A patch of protein that mixes carboxylates with hydrophobic side chains poses a double problem. A binder must replace the water it strips from the charged groups with polar partners of its own, while fitting closely against the nonpolar surface beside them. The site considered here, on a DUF5615 domain-containing protein from Nitrosopumilales, is such a patch, built around a helix, an acidic loop and a strand. The binder is a nanobody of 115 residues.

Target sequence: MSDIEFLIDENILGLDRFLDGYEIKYRKIGDPDCPKRGSKDPEVAKFAQKNKLVVLTNDDKLTKQCDLLDVEYLFMDLRDFAKKVNEYSKSH

Starting nanobody: EVQLVESGGGLVQTGDSLRLSCAASGSTFTINSMAWFRQAPGKQRELVARVGQGGITVYADFAKVRFTISRDTAKQTVYLQMSSLRPEDTAVYYCAVRVLLRDYWGQGTQVTVSS

All structures and binding changes below are computed predictions, with no laboratory measurement behind them. Residues are numbered sequentially along each chain, without an antibody numbering scheme. Mutations are always in the nanobody, and each mutant is built on and compared with the reference, the best design up to that point. The starting nanobody is the first reference.

## Mutant 1

The likely effect of Ser33Lys, Gly52Met and Gly54Tyr is that binding gets much weaker. In the reference, Ser33 in CDR1 hydrogen-bonds to target Asp70. In CDR2, Gly52 grazes target Asp67, and the backbone of Gly54 bonds to target Asp67 and Tyr73. The mutant cannot be placed reliably on the target. Three small residues have grown at once, so crowding is a plausible cause. The mutations are dropped.

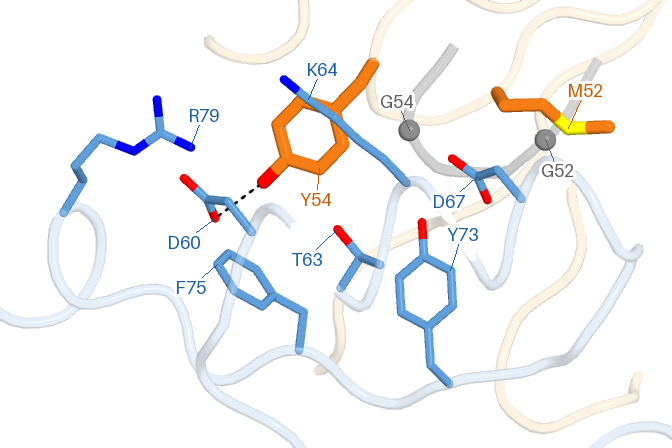
Gly54Tyr and Gly52Met near target Asp67 and Tyr73, with old side chains in gray, new ones in orange and target residues in blue. In every panel, a dashed line is a polar contact in that particular model; only those that persist from model to model count as bonds in the text.

## Mutant 2

The short version for Gly55Asn, Val58Ser and Leu101Ile: likely much worse binding. Gly55 only brushes target Asp67, but Val58 rests on target Leu68, and Leu101 in CDR3 lies against target Met1, Ile4 and Val54 while its backbone bonds to target Glu72. No dependable complex emerges. Serine gives up hydrophobic surface and isoleucine branches closer to the backbone than leucine, either of which could spoil the fit. The reference stands.

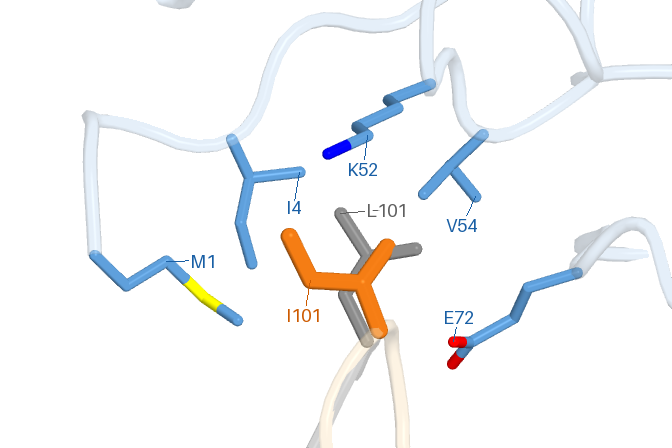
Leu101Ile, laid onto the reference pose, near target Met1, Ile4, Val54 and Glu72.

## Mutant 3

With Asn32His, Arg50Asn and Ile56His applied, binding to the target is presumably greatly reduced. Asn32 touches target Glu72, and Ile56 lies across target Lys64, Asp67 and Leu68 on the helix. Arg50 forms a salt bridge with target Asp70 and a hydrogen bond to the backbone of target Asp67. The mutant's position is uncertain. Short, neutral asparagine cannot form that salt bridge, which makes it a suspect, though the three effects are inseparable. Nothing is retained.

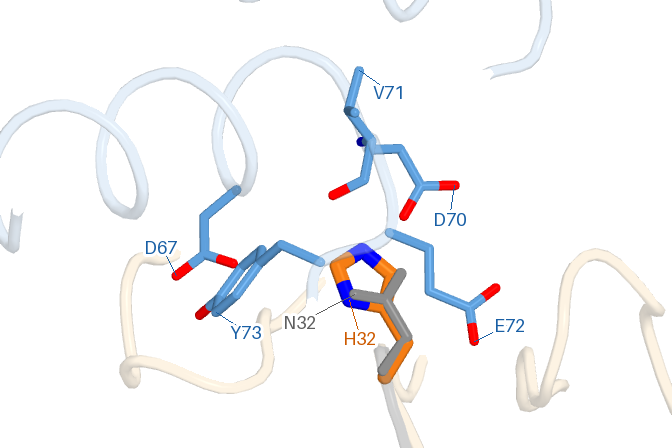
Asn32His beside target Val71, Glu72 and Tyr73.

## Mutant 4

The likely effect of Arg50Asn, Gly52Arg and Gln53Glu is that binding gets far weaker. The salt bridge from Arg50 is again removed, and Gln53, which leans on target Tyr73 and bonds to its backbone, becomes acidic. No trustworthy arrangement is found. An arginine two positions along apparently cannot make up for these changes, and it may itself crowd the helix. The reference is unchanged.

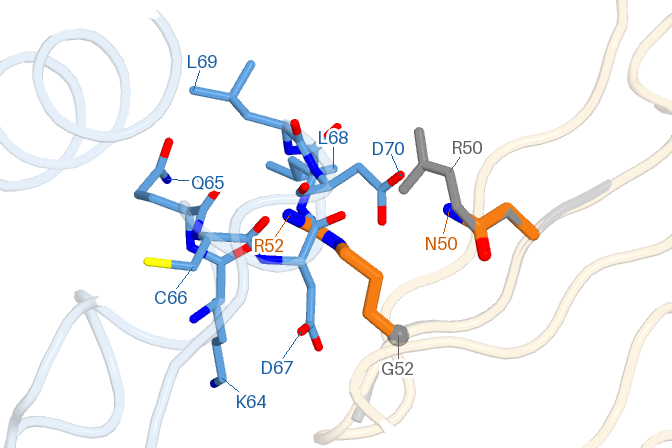
Arg50Asn and Gly52Arg, laid onto the reference pose, near target Asp67, Leu68 and Asp70.

## Mutant 5

The short version for Gln53Glu and Leu100Phe: likely much worse binding. Leu100 ordinarily contacts target Ile4 and bonds through its backbone to target Glu72. Although Arg50 is intact, the mutant has no well-defined place on the target. Glu53 would bring negative charge close to target Asp67, and a rigid ring at 100 may fit poorly. Both mutations are discarded.

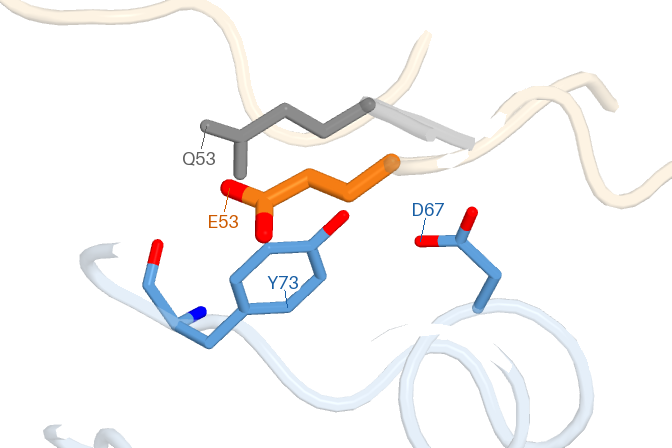
Gln53Glu, laid onto the reference pose, beside target Asp67 and Tyr73.

## Mutant 6

With Ser33Trp, Gly54His and Ile56Thr applied, binding to the target is presumably sharply reduced. Tryptophan removes the hydroxyl that bonds to target Asp70, histidine adds a ring beside target Asp67, and threonine offers the helix less hydrophobic surface. The modelled complex is too doubtful to show which matters, though this is the second loss involving a large residue at 33. The reference stays.

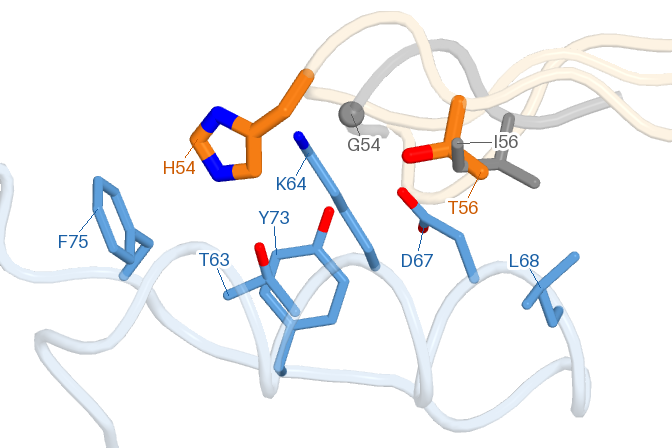
Ile56Thr and Gly54His near target Lys64, Asp67, Leu68 and Tyr73.

## Mutant 7

The likely effect of Arg50Tyr and Gln53Ile is that binding gets weaker. The decline is smaller than the preceding ones, but the nanobody's placement remains unreliable. Tyrosine can donate a hydrogen bond yet has no positive charge for target Asp70, and isoleucine lacks the amide that Gln53 presents to target Tyr73. The missing charge is a reasonable suspect. Neither mutation is kept.

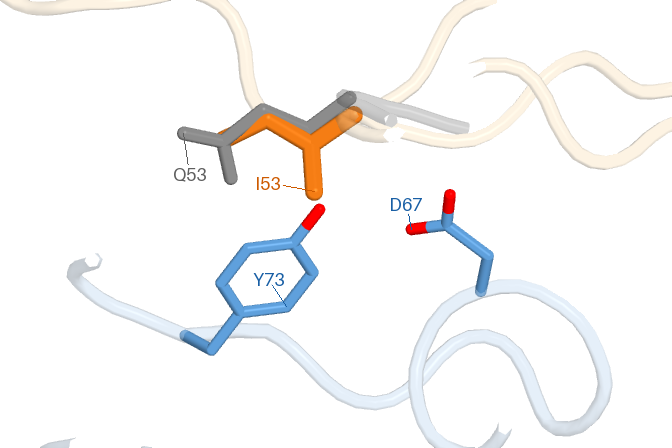
Gln53Ile, laid onto the reference pose, beside target Asp67 and Tyr73.

## Mutant 8

The short version for Asn32His and Gly54Ser: likely better binding. Where Asn32 touched target Glu72, His32 spreads over target Val71, Glu72 and Tyr73 and bonds to the backbone of Val71. Ser54 keeps the backbone bond to target Asp67 and adds one from its hydroxyl, a good partner for a carboxylate. Leu101 gains contact with target Glu72, while Leu100 leaves target Ile4. The new polar contacts probably account for the gain, and this mutant becomes the reference.

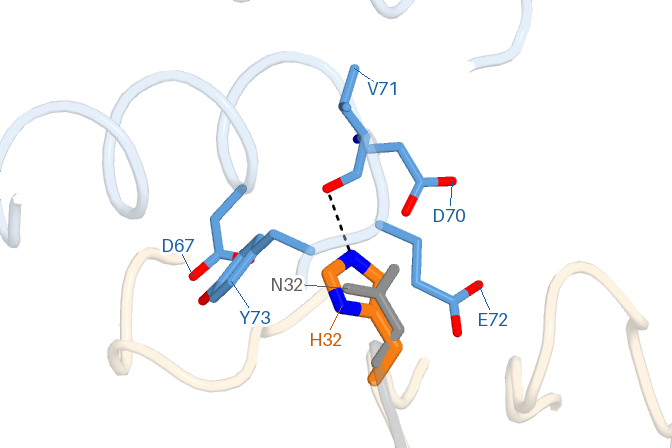
Asn32His alongside target Val71, Glu72 and Tyr73.

## Mutant 9

With Phe29Tyr, His32Ser and Val58Ile applied, binding to the target is presumably maintained. Neither aromatic residue at 29 makes lasting contact. Ser32 touches only target Glu72, and Ile58 meets target Leu68 more lightly than valine did. Leu100 returns to target Ile4 as Leu101 loses its side-chain contact with target Glu72. The broad reach of His32 thus seems dispensable. With no gain, the reference remains mutant 8.

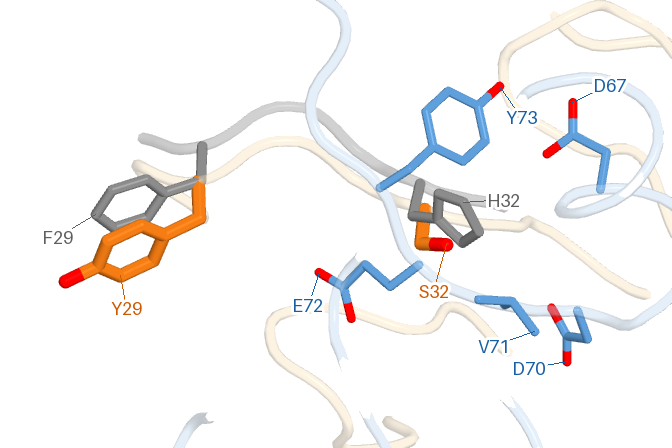
His32Ser and Phe29Tyr, with target Asp70, Val71, Glu72 and Tyr73.

## Mutant 10

The likely effect of His32Thr, Gly52Phe and Val58Met is that binding gets much weaker. These mutations alter the contacts with target Val71, Asp67 and Leu68, respectively, and no credible complex results. Positions 32 and 58 have just tolerated change, whereas every replacement of Gly52 has accompanied a large predicted loss. There may be little room between that glycine and the helix. The mutant is set aside.

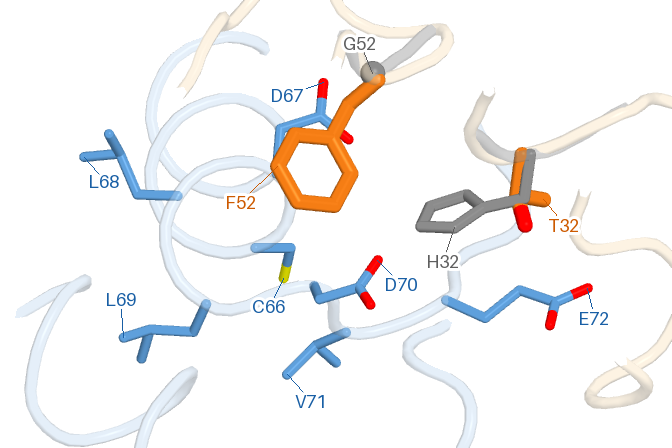
His32Thr and Gly52Phe, laid onto the reference pose, near target Asp67, Asp70 and Glu72.

## Mutant 11

The short version for Ser33Lys, Ile56Phe and Leu100Tyr: likely far worse binding. Lysine might seem a natural partner for target Asp70, but Arg50 and Arg98 already pair with it. Meanwhile, rings replace the aliphatic residues facing the helix and target Glu72. The binding geometry is unresolved, and excess bulk at any of the three positions could be responsible. The reference holds.

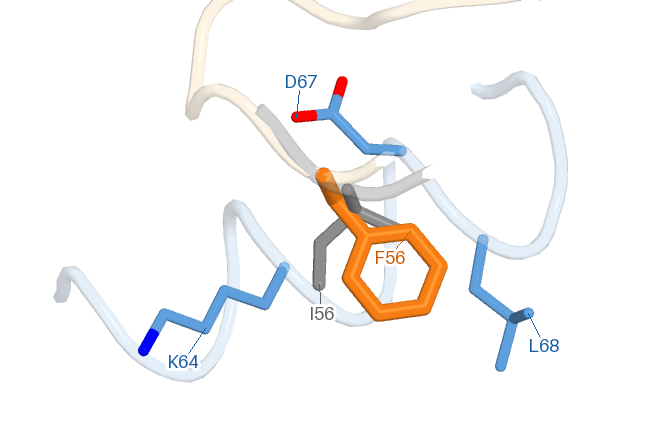
Ile56Phe near target Lys64, Asp67 and Leu68.

## Mutant 12

With His32Asn, Ser54Arg and Ile56Thr applied, binding to the target is presumably about the same. Asn32 falls back to touching target Glu72. Arg54 forms a salt bridge with target Asp60, bonds to target Thr63 and lies along target Tyr73 and Phe75, but also approaches the like charge of target Arg79. Thr56 bonds to target Asp67 and gives up contact with target Lys64. Gains and losses may cancel. Position 54 can evidently accommodate a long side chain, but the reference does not change.

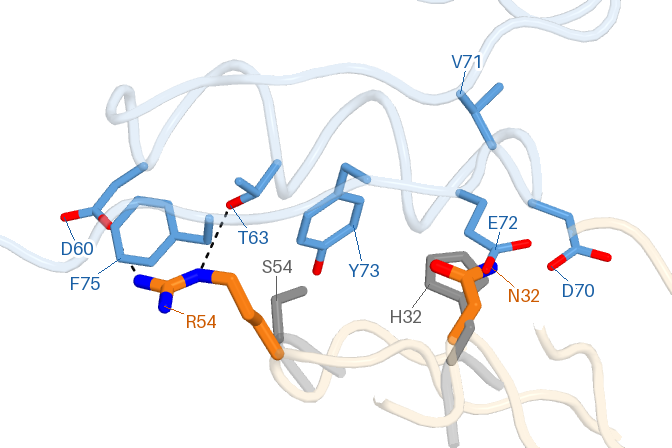
Ser54Arg and His32Asn with target Asp60, Thr63, Glu72, Tyr73 and Phe75.

## Mutant 13

The likely effect of Ile56Tyr and Arg98Phe is that binding gets far weaker. In the reference, Arg98 of CDR3 makes both a salt bridge and a hydrogen bond with target Asp70, the latter to its backbone. Phenylalanine can supply neither, and tyrosine again sets a ring against the helix. Either could explain why the mutant finds no convincing position. Both are dropped.

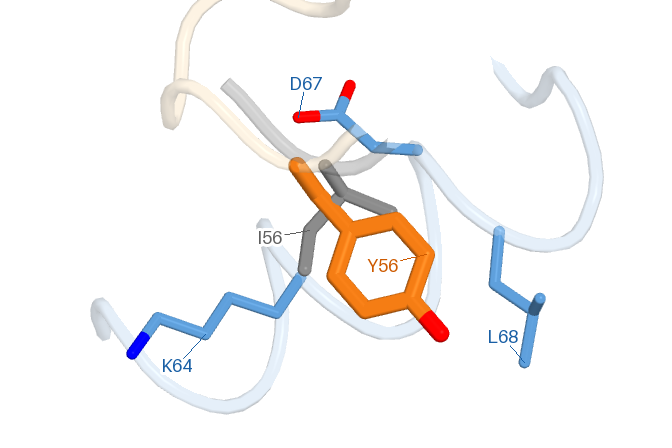
Ile56Tyr near target Lys64, Asp67 and Leu68.

## Mutant 14

The short version for Arg50Ile and Ser54Arg: likely much worse binding. Isoleucine can reproduce neither the salt bridge to target Asp70 nor the bonds Arg50 makes to the backbone of target Asp67 and Leu68. The complex is again ill-defined. Since Arg54 was tolerated in mutant 12, albeit with different neighbors, suspicion falls mainly on the loss of Arg50. The reference is retained.

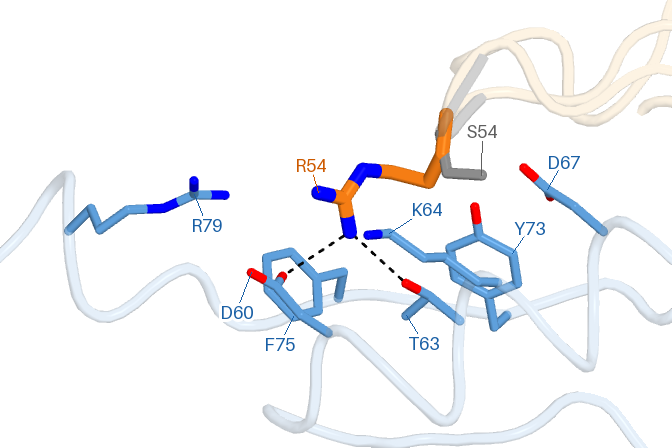
Ser54Arg near target Asp60, Thr63, Asp67 and Arg79.

## Mutant 15

With Phe29Tyr, Gln53Leu and Ile56Val applied, binding to the target is presumably enhanced. Tyr29 makes no lasting contact. Leu53, like the glutamine before it, leans on target Tyr73 and bonds through its backbone to target Asp67, and Val56 covers the same helix residues as isoleucine. His32 moves its hydrogen bond from the backbone of target Val71 to that of Tyr73. Leucine may suit the aromatic ring better, but such similar contacts do not clearly explain the gain. This mutant becomes the reference.

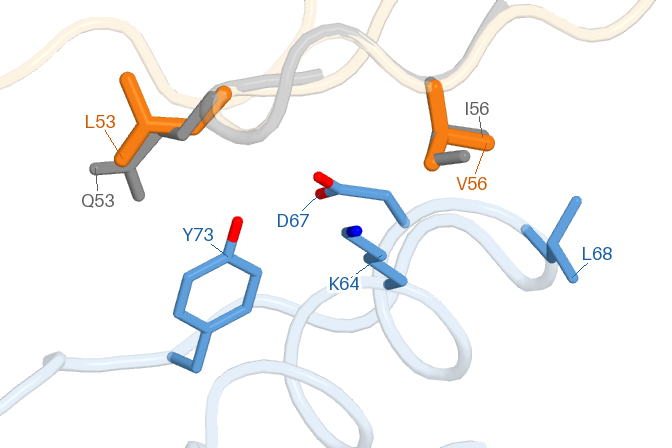
Ile56Val and Gln53Leu against target Lys64, Asp67, Leu68 and Tyr73.

## Mutant 16

The likely effect of His32Ser and Val58Ile is that binding gets much stronger. Ser32 releases target Glu72 but keeps the contact and backbone bond with target Tyr73, while Ile58 only skims target Leu68. The striking change is at Tyr29, which now lies against target Leu74 and Phe75 and bonds to the backbone of Phe75. Hydrogen bonds from Ser33 and Arg98 to target Asp70, and from Ser54 to target Tyr73, are lost.

Perhaps the smaller residue at 32 lets CDR1 settle onto the strand. Yet mutant 9 also had Tyr29, Ser32 and Ile58, with no gain. It lacked only Leu53 and Val56, so the benefit appears to depend on one or both. Mutant 16 becomes the reference.

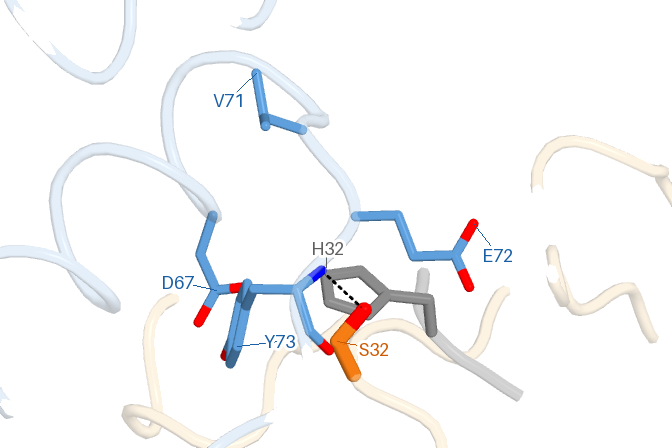
His32Ser beside target Val71, Glu72 and Tyr73.

## Mutant 17

The short version for Tyr29Arg and Leu101Val: likely far worse binding. Arg29 makes none of tyrosine's contacts with target Leu74 and Phe75. Val101 still reaches target Ile4 and bonds to target Glu72, but loses target Lys52 and Val54. Ser32 slips from target Tyr73 back to Glu72, and Arg50 loses its bond to target Leu68. Losing hydrophobic cover at both positions probably outweighs the few contacts regained elsewhere. The reference stands.

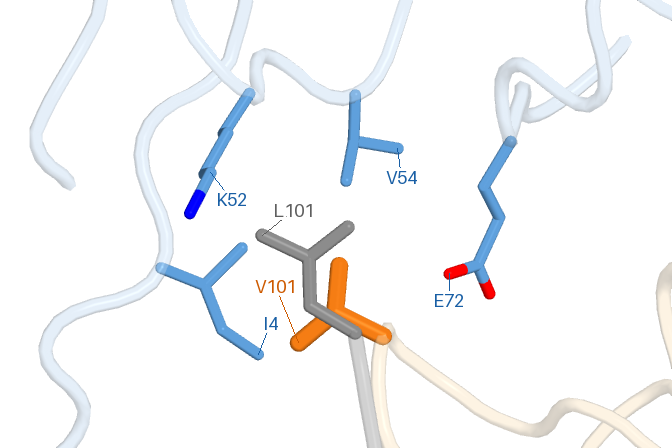
Leu101Val near target Ile4, Lys52, Val54 and Glu72.

## The resulting design

Mutant 16 is the best overall, with a confidently modelled interface and far stronger predicted binding than the start. It carries Phe29Tyr, Asn32Ser, Gln53Leu, Gly54Ser, Ile56Val and Val58Ile.

Final nanobody: EVQLVESGGGLVQTGDSLRLSCAASGSTYTISSMAWFRQAPGKQRELVARVGLSGVTIYADFAKVRFTISRDTAKQTVYLQMSSLRPEDTAVYYCAVRVLLRDYWGQGTQVTVSS

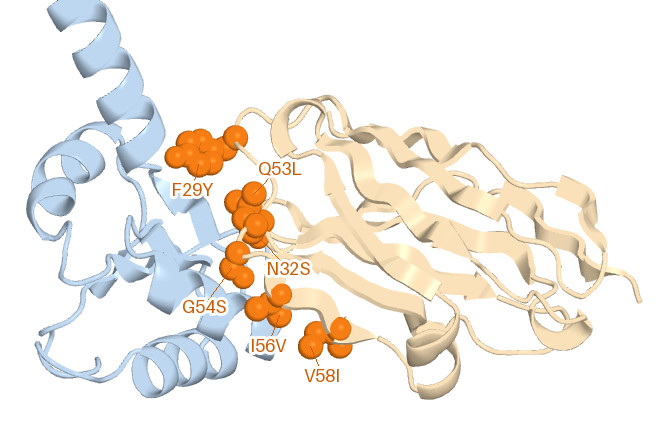
The final complex, with the target in pale blue, the nanobody in pale orange and side chains that differ from the start as orange spheres.

## What the target asks of a binder

The predictions favor positive charge at target Asp70, supplied by Arg50 and Arg98. Along the helix, they favor a hydrogen-bond donor at 54, such as serine facing target Asp67, and a compact residue such as Val56. Along the strand, they favor Leu53 and Ser32 against target Tyr73, combined with Tyr29 against target Leu74 and Phe75. Leu100 and Leu101 complete the interface, covering target Ile4, Phe6 and Val54 while their backbones bond to target Glu72.

The changes to avoid, by the same predictions, are removal of either arginine, bulk at 33 or 52, glutamate at 53, rings at 56 or 100, arginine at 29, and isoleucine or valine at 101. Every mutant combines several mutations, so these preferences are inferred from patterns, and a side chain that adds nothing in one setting may be valuable in another.